# A nanobody on the sheet and loops of a DUF503 protein

A tryptophan sits on a loop of the target, a DUF503 domain-containing protein from Bacillota. Beside it runs a beta sheet that mixes hydrophobic and charged side chains, and the starting nanobody reaches across both. Every structure and outcome here is a computational prediction, with no experiment behind it.

Target sequence: MYIAAIRALLKLTDRGTLKDKRRVVKGFLAEMERECRVSATETGWQDSTAFFEAGLCKATSDHRVAERVIDHVSRRIYEDPRFCYVELRTEIIPMG

Starting nanobody: QVQLVESGGGLVQAGGSLRLSCAASGRTISNSPMGWFRQAPGKEREFVAVVAGAAGLTDYAHSVKGRFTISRDNAKNTVYLQMNSLKPEDTAVYYCAVRIYYRVLDAEYYWGQGTQVTVSS

The two are predicted to dock like this:
Amino acid sequence: MYIAAIRALLKLTDRGTLKDKRRVVKGFLAEMERECRVSATETGWQDSTAFFEAGLCKATSDHRVAERVIDHVSRRIYEDPRFCYVELRTEIIPMG
Amino acid sequence: QVQLVESGGGLVQAGGSLRLSCAASGRTISNSPMGWFRQAPGKEREFVAVVAGAAGLTDYAHSVKGRFTISRDNAKNTVYLQMNSLKPEDTAVYYCAVRIYYRVLDAEYYWGQGTQVTVSS
């Protein structure tokens, strides 16, 4: 089993209040779960109005499938106009 | 392990300036996201400033933009907060924080113990 793991540091293009940021984050996490079929959560910088960190992962049976998950998630994030800065850390973790 | 030590706090009159320092030891922090936060008595900790990424992108809370500047000195493994035109409402304990990534699934926050800034009218 392989885990596709992504940690994303994201800066919002349009900065508003902390409440506005939290709304964007909640929507983004739900979209990633729906569109990319990953588990997704906010993992840091919760108090920043402009930055947040997200953790995303998916269990796979095949290393090539894990690679495709990472590529798909990365492309979806890079193409999202809500973010003007994207820094991704990715890993494929063998689990048995 | 990472230790953060804040310094530079103190008592200052309104309109004055202070420079806070956050020295890191145990690990190089040059590309790690790092921020300043503050907490006044009876209030939630609030975001002040962040520097992130290899390009050193910055962001500031609206209440401090134009008055405060975050900067990084990689040679000293230190991050600064230059605070100008201080107001009594800037009175708080200021905390430095860094996000350290060991692996994608193994990341930790490190916080300093805080430095008091008091701005008198």
């Amino acid at each position: 089993m392989y885990i596709a793991a992504i940690r994303a540091l994201l800066k919002l293009t349009d900065r508003g209040t902390l409440k506005d940021k939290r709304r964007v984050v909640k929507g983004f996490l739900a979209e990633m779960e729906r569109e990319c079929r990953v588990s997704a959560t906010e993992t840091g910088w919760q108090d920043s109005t402009a930055f947040f960190e997200a953790g995303l992962c998916k269990a796979t049976s095949d290393h090539r499938v894990a690679e495709r998950v990472i590529d798909h998630v990365s492309r979806r994030i890079y193409e999202d106009p809500r973010f003007c800065y994207v820094e991704l850390r990715t890993e494929i973790i063998p689990m048995g | 392990q990472v230790q953060l030590v804040e310094s530079g706090g103190g008592l200052v009159q309104a309109g004055g300036s202070l420079r806070l320092s956050c020295a890191a030891s145990g690990r190089t922090i040059s590309n790690s996201p790092m921020g300043w936060f503050r907490q006044a008595p009876g209030k939630e900790r609030e975001f002040v400033a962040v520097v992130a990424g290899a390009a050193g992108l910055t962001d500031y809370a609206h209440s401090v933009k134009g008055r405060f500047t975050i900067s990084r000195d990689n040679a000293k493994n230190t991050v600064y907060l230059q605070m100008n035109s201080l107001k009594p409402e800037d009175t708080a304990v200021y905390y430095c924080a860094v996000r350290i990534y060991y692996r994608v699934l193994d990341a930790e926050y490190y916080w300093g113990q805080g430095t008091q800034v008091t701005v008198s009218s």

Residues are numbered sequentially along each chain, without an antibody scheme. All substitutions are in the nanobody, and each mutant is compared with the parent sequence, the best design up to that point.

## CDR1 at the tryptophan

P33 in CDR1 rests against the target's L9 and its loop tryptophan, W45. What does P33L do?

Result: Predicted binding is weaker. Leucine reaches the same residues, so contacts alone do not explain the loss. Proline's ring may help hold the loop in shape.

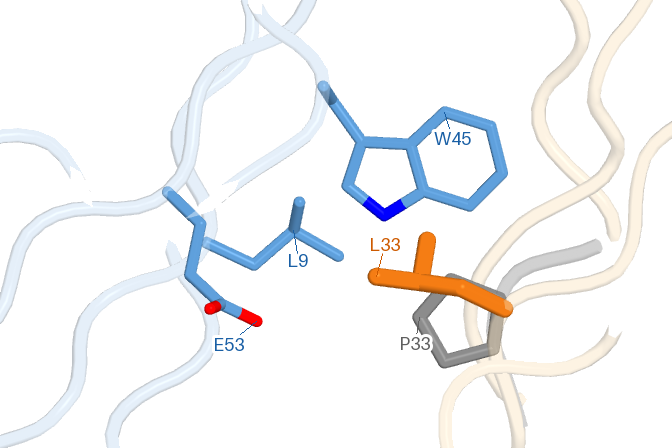
P33L near target L9, W45 and E53, with the old side chain gray, the new one orange and target residues blue. These views use one predicted model apiece and draw its polar contacts as dashes; the text follows the consensus of the predictions, so the two can differ.

## CDR2 and CDR3 across the sheet

L57 in CDR2 leans on target Y85. V104 in CDR3 nestles among target A5, I6, R89, T90 and E91, making backbone hydrogen bonds to R7 and E91. How do L57M and V104M fare together?

Result: The mutant is predicted to bind worse. M57 adds target F51, but M104 loses the backbone bonds and trades A5 and I6 for I93, while the nanobody's L105 leaves A5. A longer side chain may displace CDR3, though neither substitution is isolated.

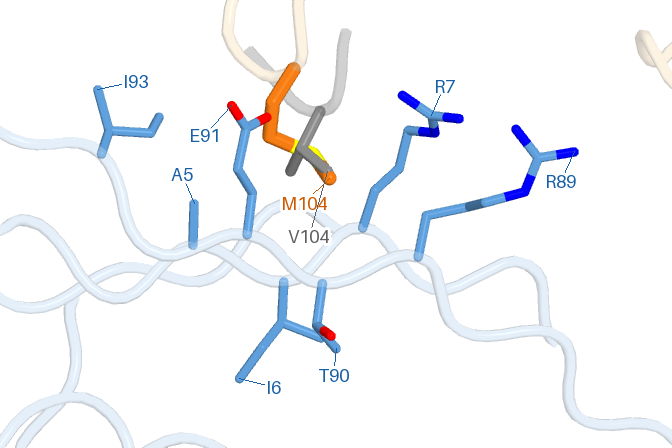
V104M with target A5, I6, R7, R89, T90, E91 and I93.

In CDR3, R103 forms a salt bridge with target E91, while Y109 lies against target G44 and W45 and hydrogen-bonds to the W45 backbone. What happens with R103N plus Y109H?

Result: The pair is computed to be unfavorable. N103 only grazes E91, and H109 keeps no stable contact. Shortening either side chain could be responsible.

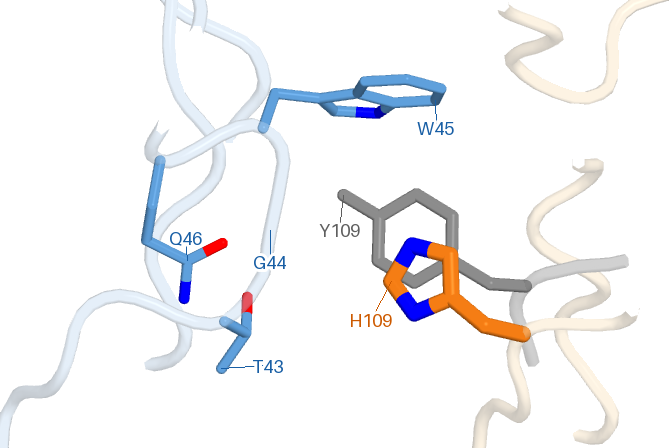
Y109H beside target T43, G44, W45 and Q46.

V104 meets the target's strands through both side chain and backbone. What is the effect of V104P?

Result: Predicted binding is much weaker, and no reliable pose emerges. Proline lacks an amide hydrogen and restricts the backbone, which probably disrupts the bonding to target R7 and E91.

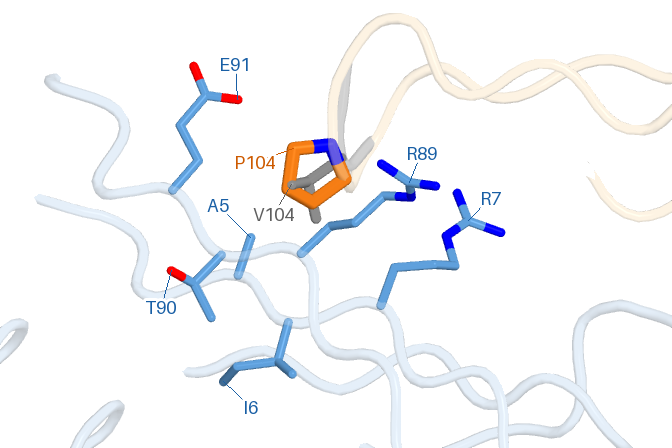
V104P among target A5, I6, R7, R89, T90 and E91.

What if L57I, at the contact with target Y85, is paired with R103Q, at the salt bridge to target E91?

Result: Predicted binding is about the same. I57 adds target K11 and F51, the nanobody's Y60 gains a backbone hydrogen bond to target T49, and Q103 hardly reaches E91. Either the salt bridge matters little or the gains offset its loss.

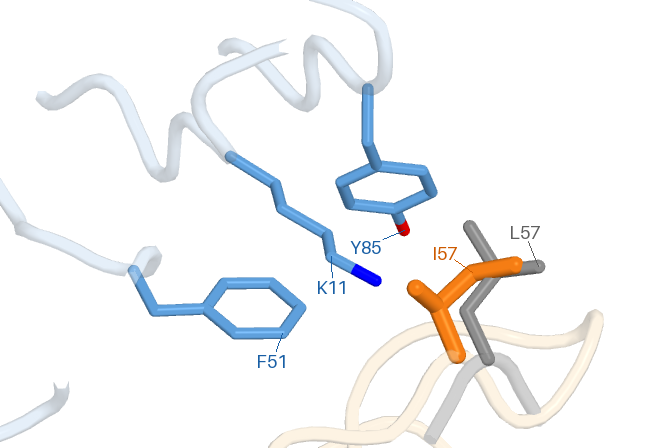
L57I with target K11, F51 and Y85.

G35 in CDR1 just brushes target W45, and G53 in CDR2 does the same to target Y85 and E87. What comes of G35T with G53L?

Result: Together they are expected to reduce affinity. T35 gains nothing, L53 meets E87, and the nanobody's N31 makes a backbone bond to target R89. However, nanobody F47 and A52 lose target S48 and F51, respectively. Added bulk may shift the binder.

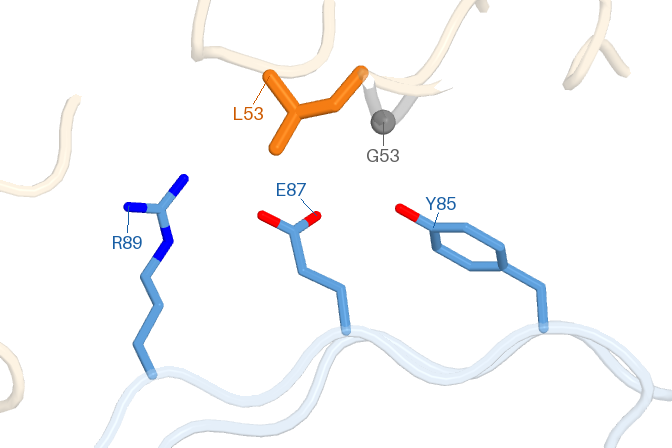
G53L near target Y85, E87 and R89.

## The CDR3 loop and the aspartate of CDR2

Y101 in CDR3 lies against target R7, E53 and R89 and hydrogen-bonds to E53. How does Y101N compare?

Result: It is predicted to bind far worse, with no dependable placement on the target. Asparagine can hydrogen-bond, but probably lacks the reach and flat surface to cover these long side chains.

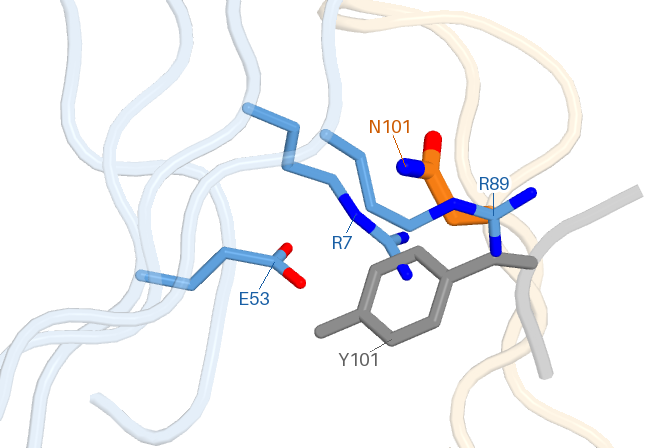
Y101N with target R7, E53 and R89.

D59 in CDR2 forms a salt bridge with target R15 and touches A50 and F51, while L57 contacts target Y85. What do L57A and D59Y do together?

Result: The combination is computed to be highly unfavorable, and its pose is uncertain. It removes hydrophobic bulk at one position and swaps a charge for a large ring at the other, so this mutant alone cannot assign the cause.

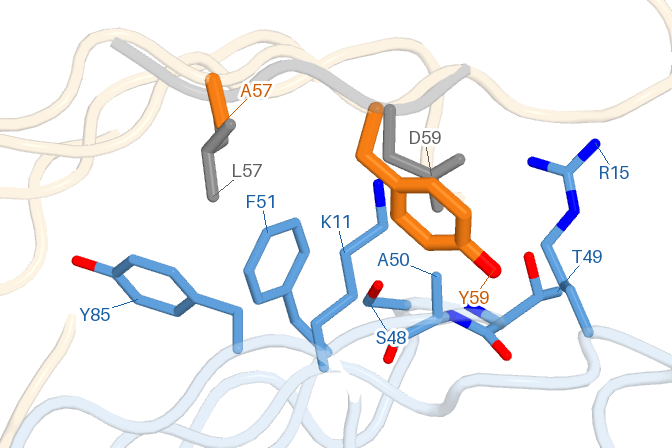
L57A and D59Y laid onto the parent's pose, with target K11, R15, S48, T49, A50, F51 and Y85.

What about V104Y, where valine sits between the target's A5–R7 and R89–E91 stretches?

Result: A large drop in affinity is expected, and the complex cannot be modelled with confidence. Considered alongside methionine and proline, tyrosine suggests that this spot needs a compact side chain on an ordinary backbone.

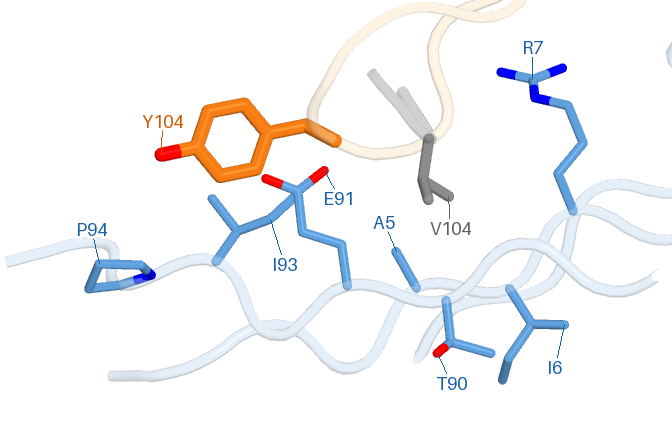
V104Y laid onto the parent's pose, with target A5, I6, R7, T90, E91, I93 and P94.

A107 in CDR3 makes only glancing contact with target R7. How does A107Q behave?

Result: Predicted binding weakens sharply, leaving no trustworthy pose. So slight a contact does not explain this, but glutamine may crowd the loop or the target.

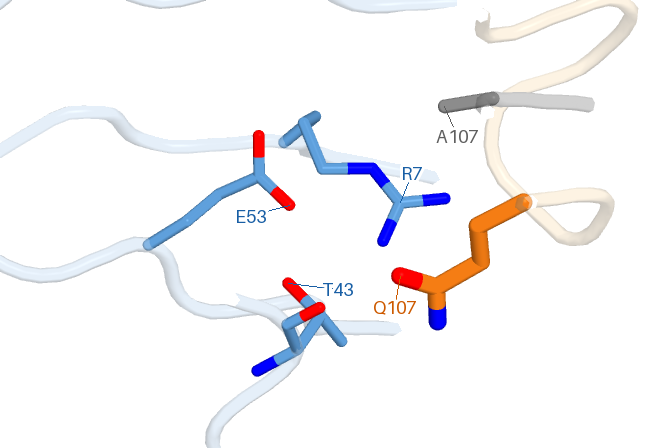
A107Q near target R7, T43 and E53.

Y101 spans the target's acidic E53 and basic R7 and R89. What does Y101K change?

Result: The mutant is predicted to bind worse, and its placement is unresolved. Lysine could pair with E53, but brings positive charge toward the arginines. Like asparagine, it lacks the ring that seems to suit this patch.

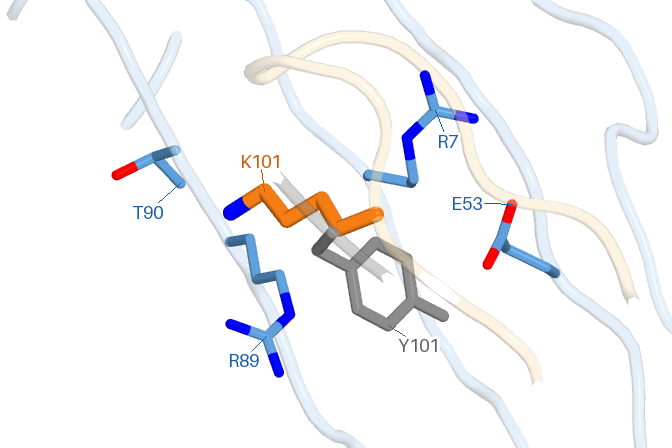
Y101K laid onto the parent's pose, with target R7, E53, R89 and T90.

## The margins of CDR1 and CDR3

N31 in CDR1 has no lasting contact with the target. What does N31T do?

Result: Predicted binding is stronger, and N31T enters the parent sequence. T31 makes no stable contact either, so any benefit is probably indirect, perhaps through loop shape.

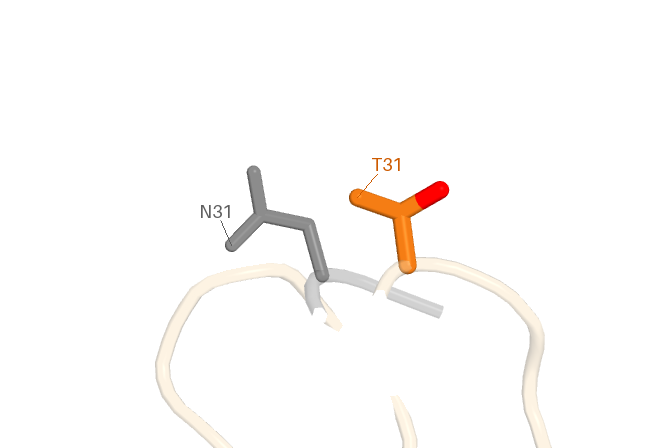
N31T, with no target residue close enough to draw.

T28 in CDR1 and D106 in CDR3 also stand clear of the target. How do T28S and D106E fare?

Result: The pair is expected to enhance affinity, and both are kept. Neither new residue holds a contact, and the nanobody's D59 loses target F51. The contacts offer no explanation, and the credit cannot be divided.

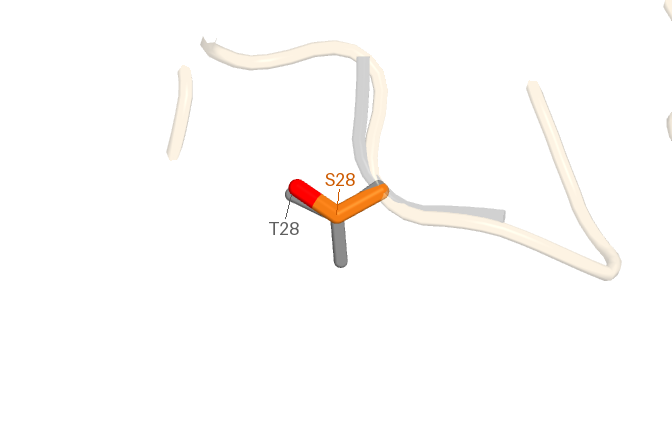
T28S, with no target residue within drawing range.

## CDR2 at the target's aromatic patch

In the updated parent, L57 touches target K11, F51 and Y85, while T58 skims F51. What happens with L57P and T58E?

Result: Predicted binding is essentially unchanged, so the parent stays. P57 keeps the same partners, and E58 makes a backbone hydrogen bond to K11. Nanobody D59 regains F51, and nanobody H62 bonds to the backbone of target G16. Extra contacts need not add up to a better design.

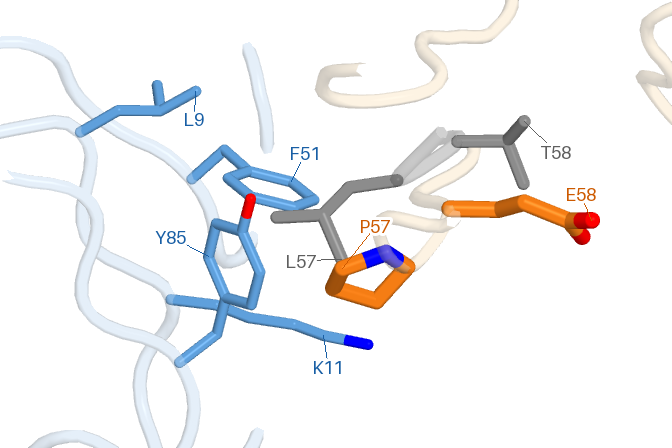
L57P and T58E with target L9, K11, F51 and Y85.

What does L57A do by itself to that contact with target K11, F51 and Y85?

Result: It is computed to be roughly neutral and is not retained. A57 keeps F51 and Y85, nanobody T58 makes a backbone bond to K11, and D59 picks up target T49 and F51. This tolerance points to D59Y as the likelier problem in the earlier pair, although the parent has since changed.

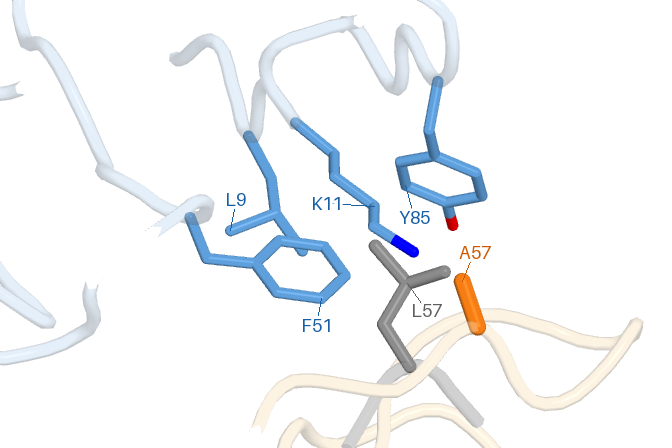
L57A with target L9, K11, F51 and Y85.

## Along CDR3 and CDR2

L105 in CDR3 now sits against target A5, R7 and G55. What is the effect of L105S?

Result: The mutant is predicted to bind much worse. S105 only grazes target R7, E91 and I93. Nanobody D59 and Y101 gain target F51 and R89, respectively, but nanobody R99 comes near the like-charged R7. Leucine probably fills the space above the small A5 and G55, which serine cannot.

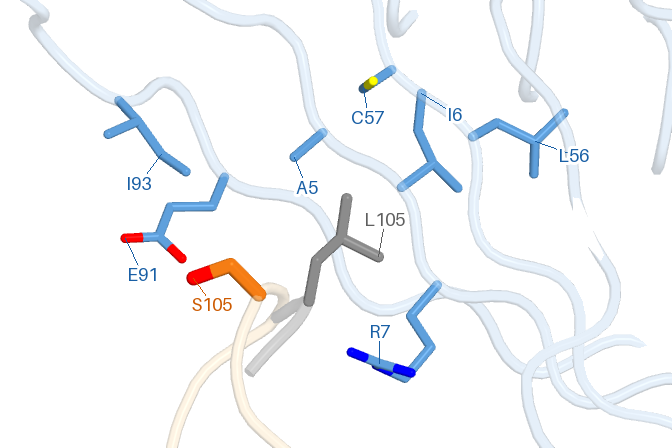
L105S with target A5, I6, R7, L56, C57, E91 and I93.

Besides its salt bridge to target R15, D59 now hydrogen-bonds along the target's S48–A50 loop. How does D59I compare?

Result: Predicted binding is far weaker. I59 touches target K11 and F51 but loses the whole polar network. Contacts shift elsewhere too, with nanobody A52 leaving F51 and L105 leaving target G55. As the tyrosine mutant also suggests, nonpolar bulk seems a poor replacement for this carboxylate.

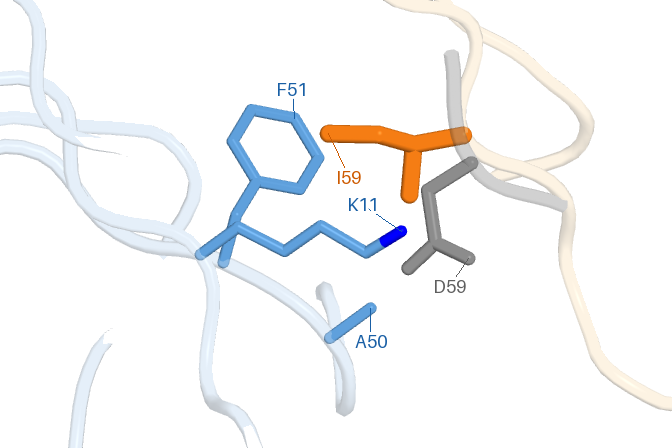
D59I with target K11, A50 and F51, the old binder laid onto the new pose.

A107 in CDR3 has no persistent target contact in this parent. What does A107S do?

Result: The substitution is computed to be favorable and joins the parent sequence. S107 makes no stable contact itself, but nanobody A52 gains target W45 and D59 regains target F51. Serine, much smaller than glutamine, may settle the loop without crowding it.

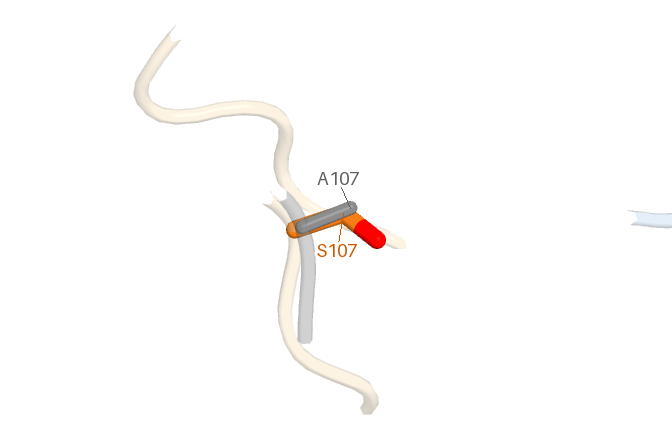
A107S, with no target residue near enough to show.

In CDR2, A54 and A55 make backbone hydrogen bonds to target E87 and Y85, respectively, and A55 also rests on Y85. What follows from A54P with A55R?

Result: The pair is expected to reduce affinity greatly. P54 and R55 still touch those partners, but both hydrogen bonds are gone. Proline's missing amide hydrogen is a plausible cause, though arginine's bulk may contribute.

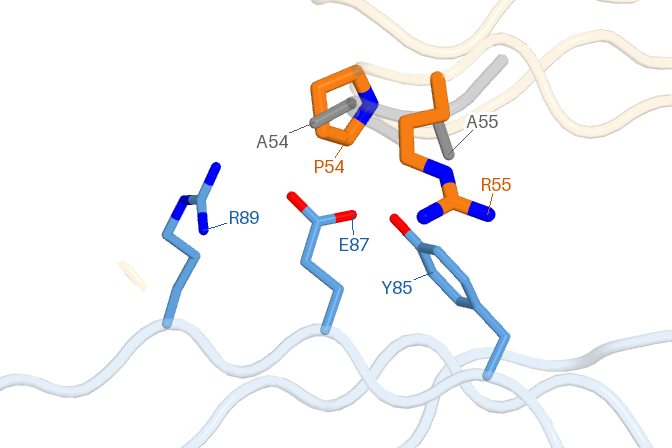
A54P and A55R with target Y85, E87 and R89.

## The whole interface

The best design carries T28S, N31T, D106E and A107S. It is predicted to bind far better than the starting nanobody, with a confidently modelled interface.

Final nanobody: QVQLVESGGGLVQAGGSLRLSCAASGRSISTSPMGWFRQAPGKEREFVAVVAGAAGLTDYAHSVKGRFTISRDNAKNTVYLQMNSLKPEDTAVYYCAVRIYYRVLESEYYWGQGTQVTVSS

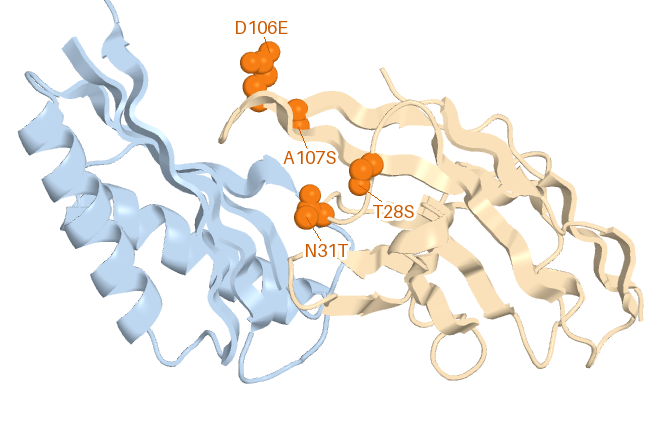
The final complex, target pale blue and nanobody pale orange, with side chains that differ from the start as orange spheres.

## What this target wants

In CDR3, the predictions favor compact V104, with its backbone bonded to target R7 and E91, and hydrophobic L105 over target A5 and G55. They favor aromatic Y101 against target R7 and E53. R99, never varied here, also pairs with E53.

In CDR2, they favor acidic D59 facing target R15 and the S48–A50 loop, and alanines at 54 and 55 whose backbones bond to target E87 and Y85. Position 57 accepts several nonpolar side chains. The target's W45 is covered by nanobody P33, V50, A52 and R99.

The predictions argue against proline or bulk at nanobody position 104, losing the ring at 101 or the charge at 59, serine at 105, leucine at 33 and glutamine at 107. The computed gains all come from modest substitutions without stable target contacts of their own, so the favored approach is to preserve the main contacts and adjust the loops around them.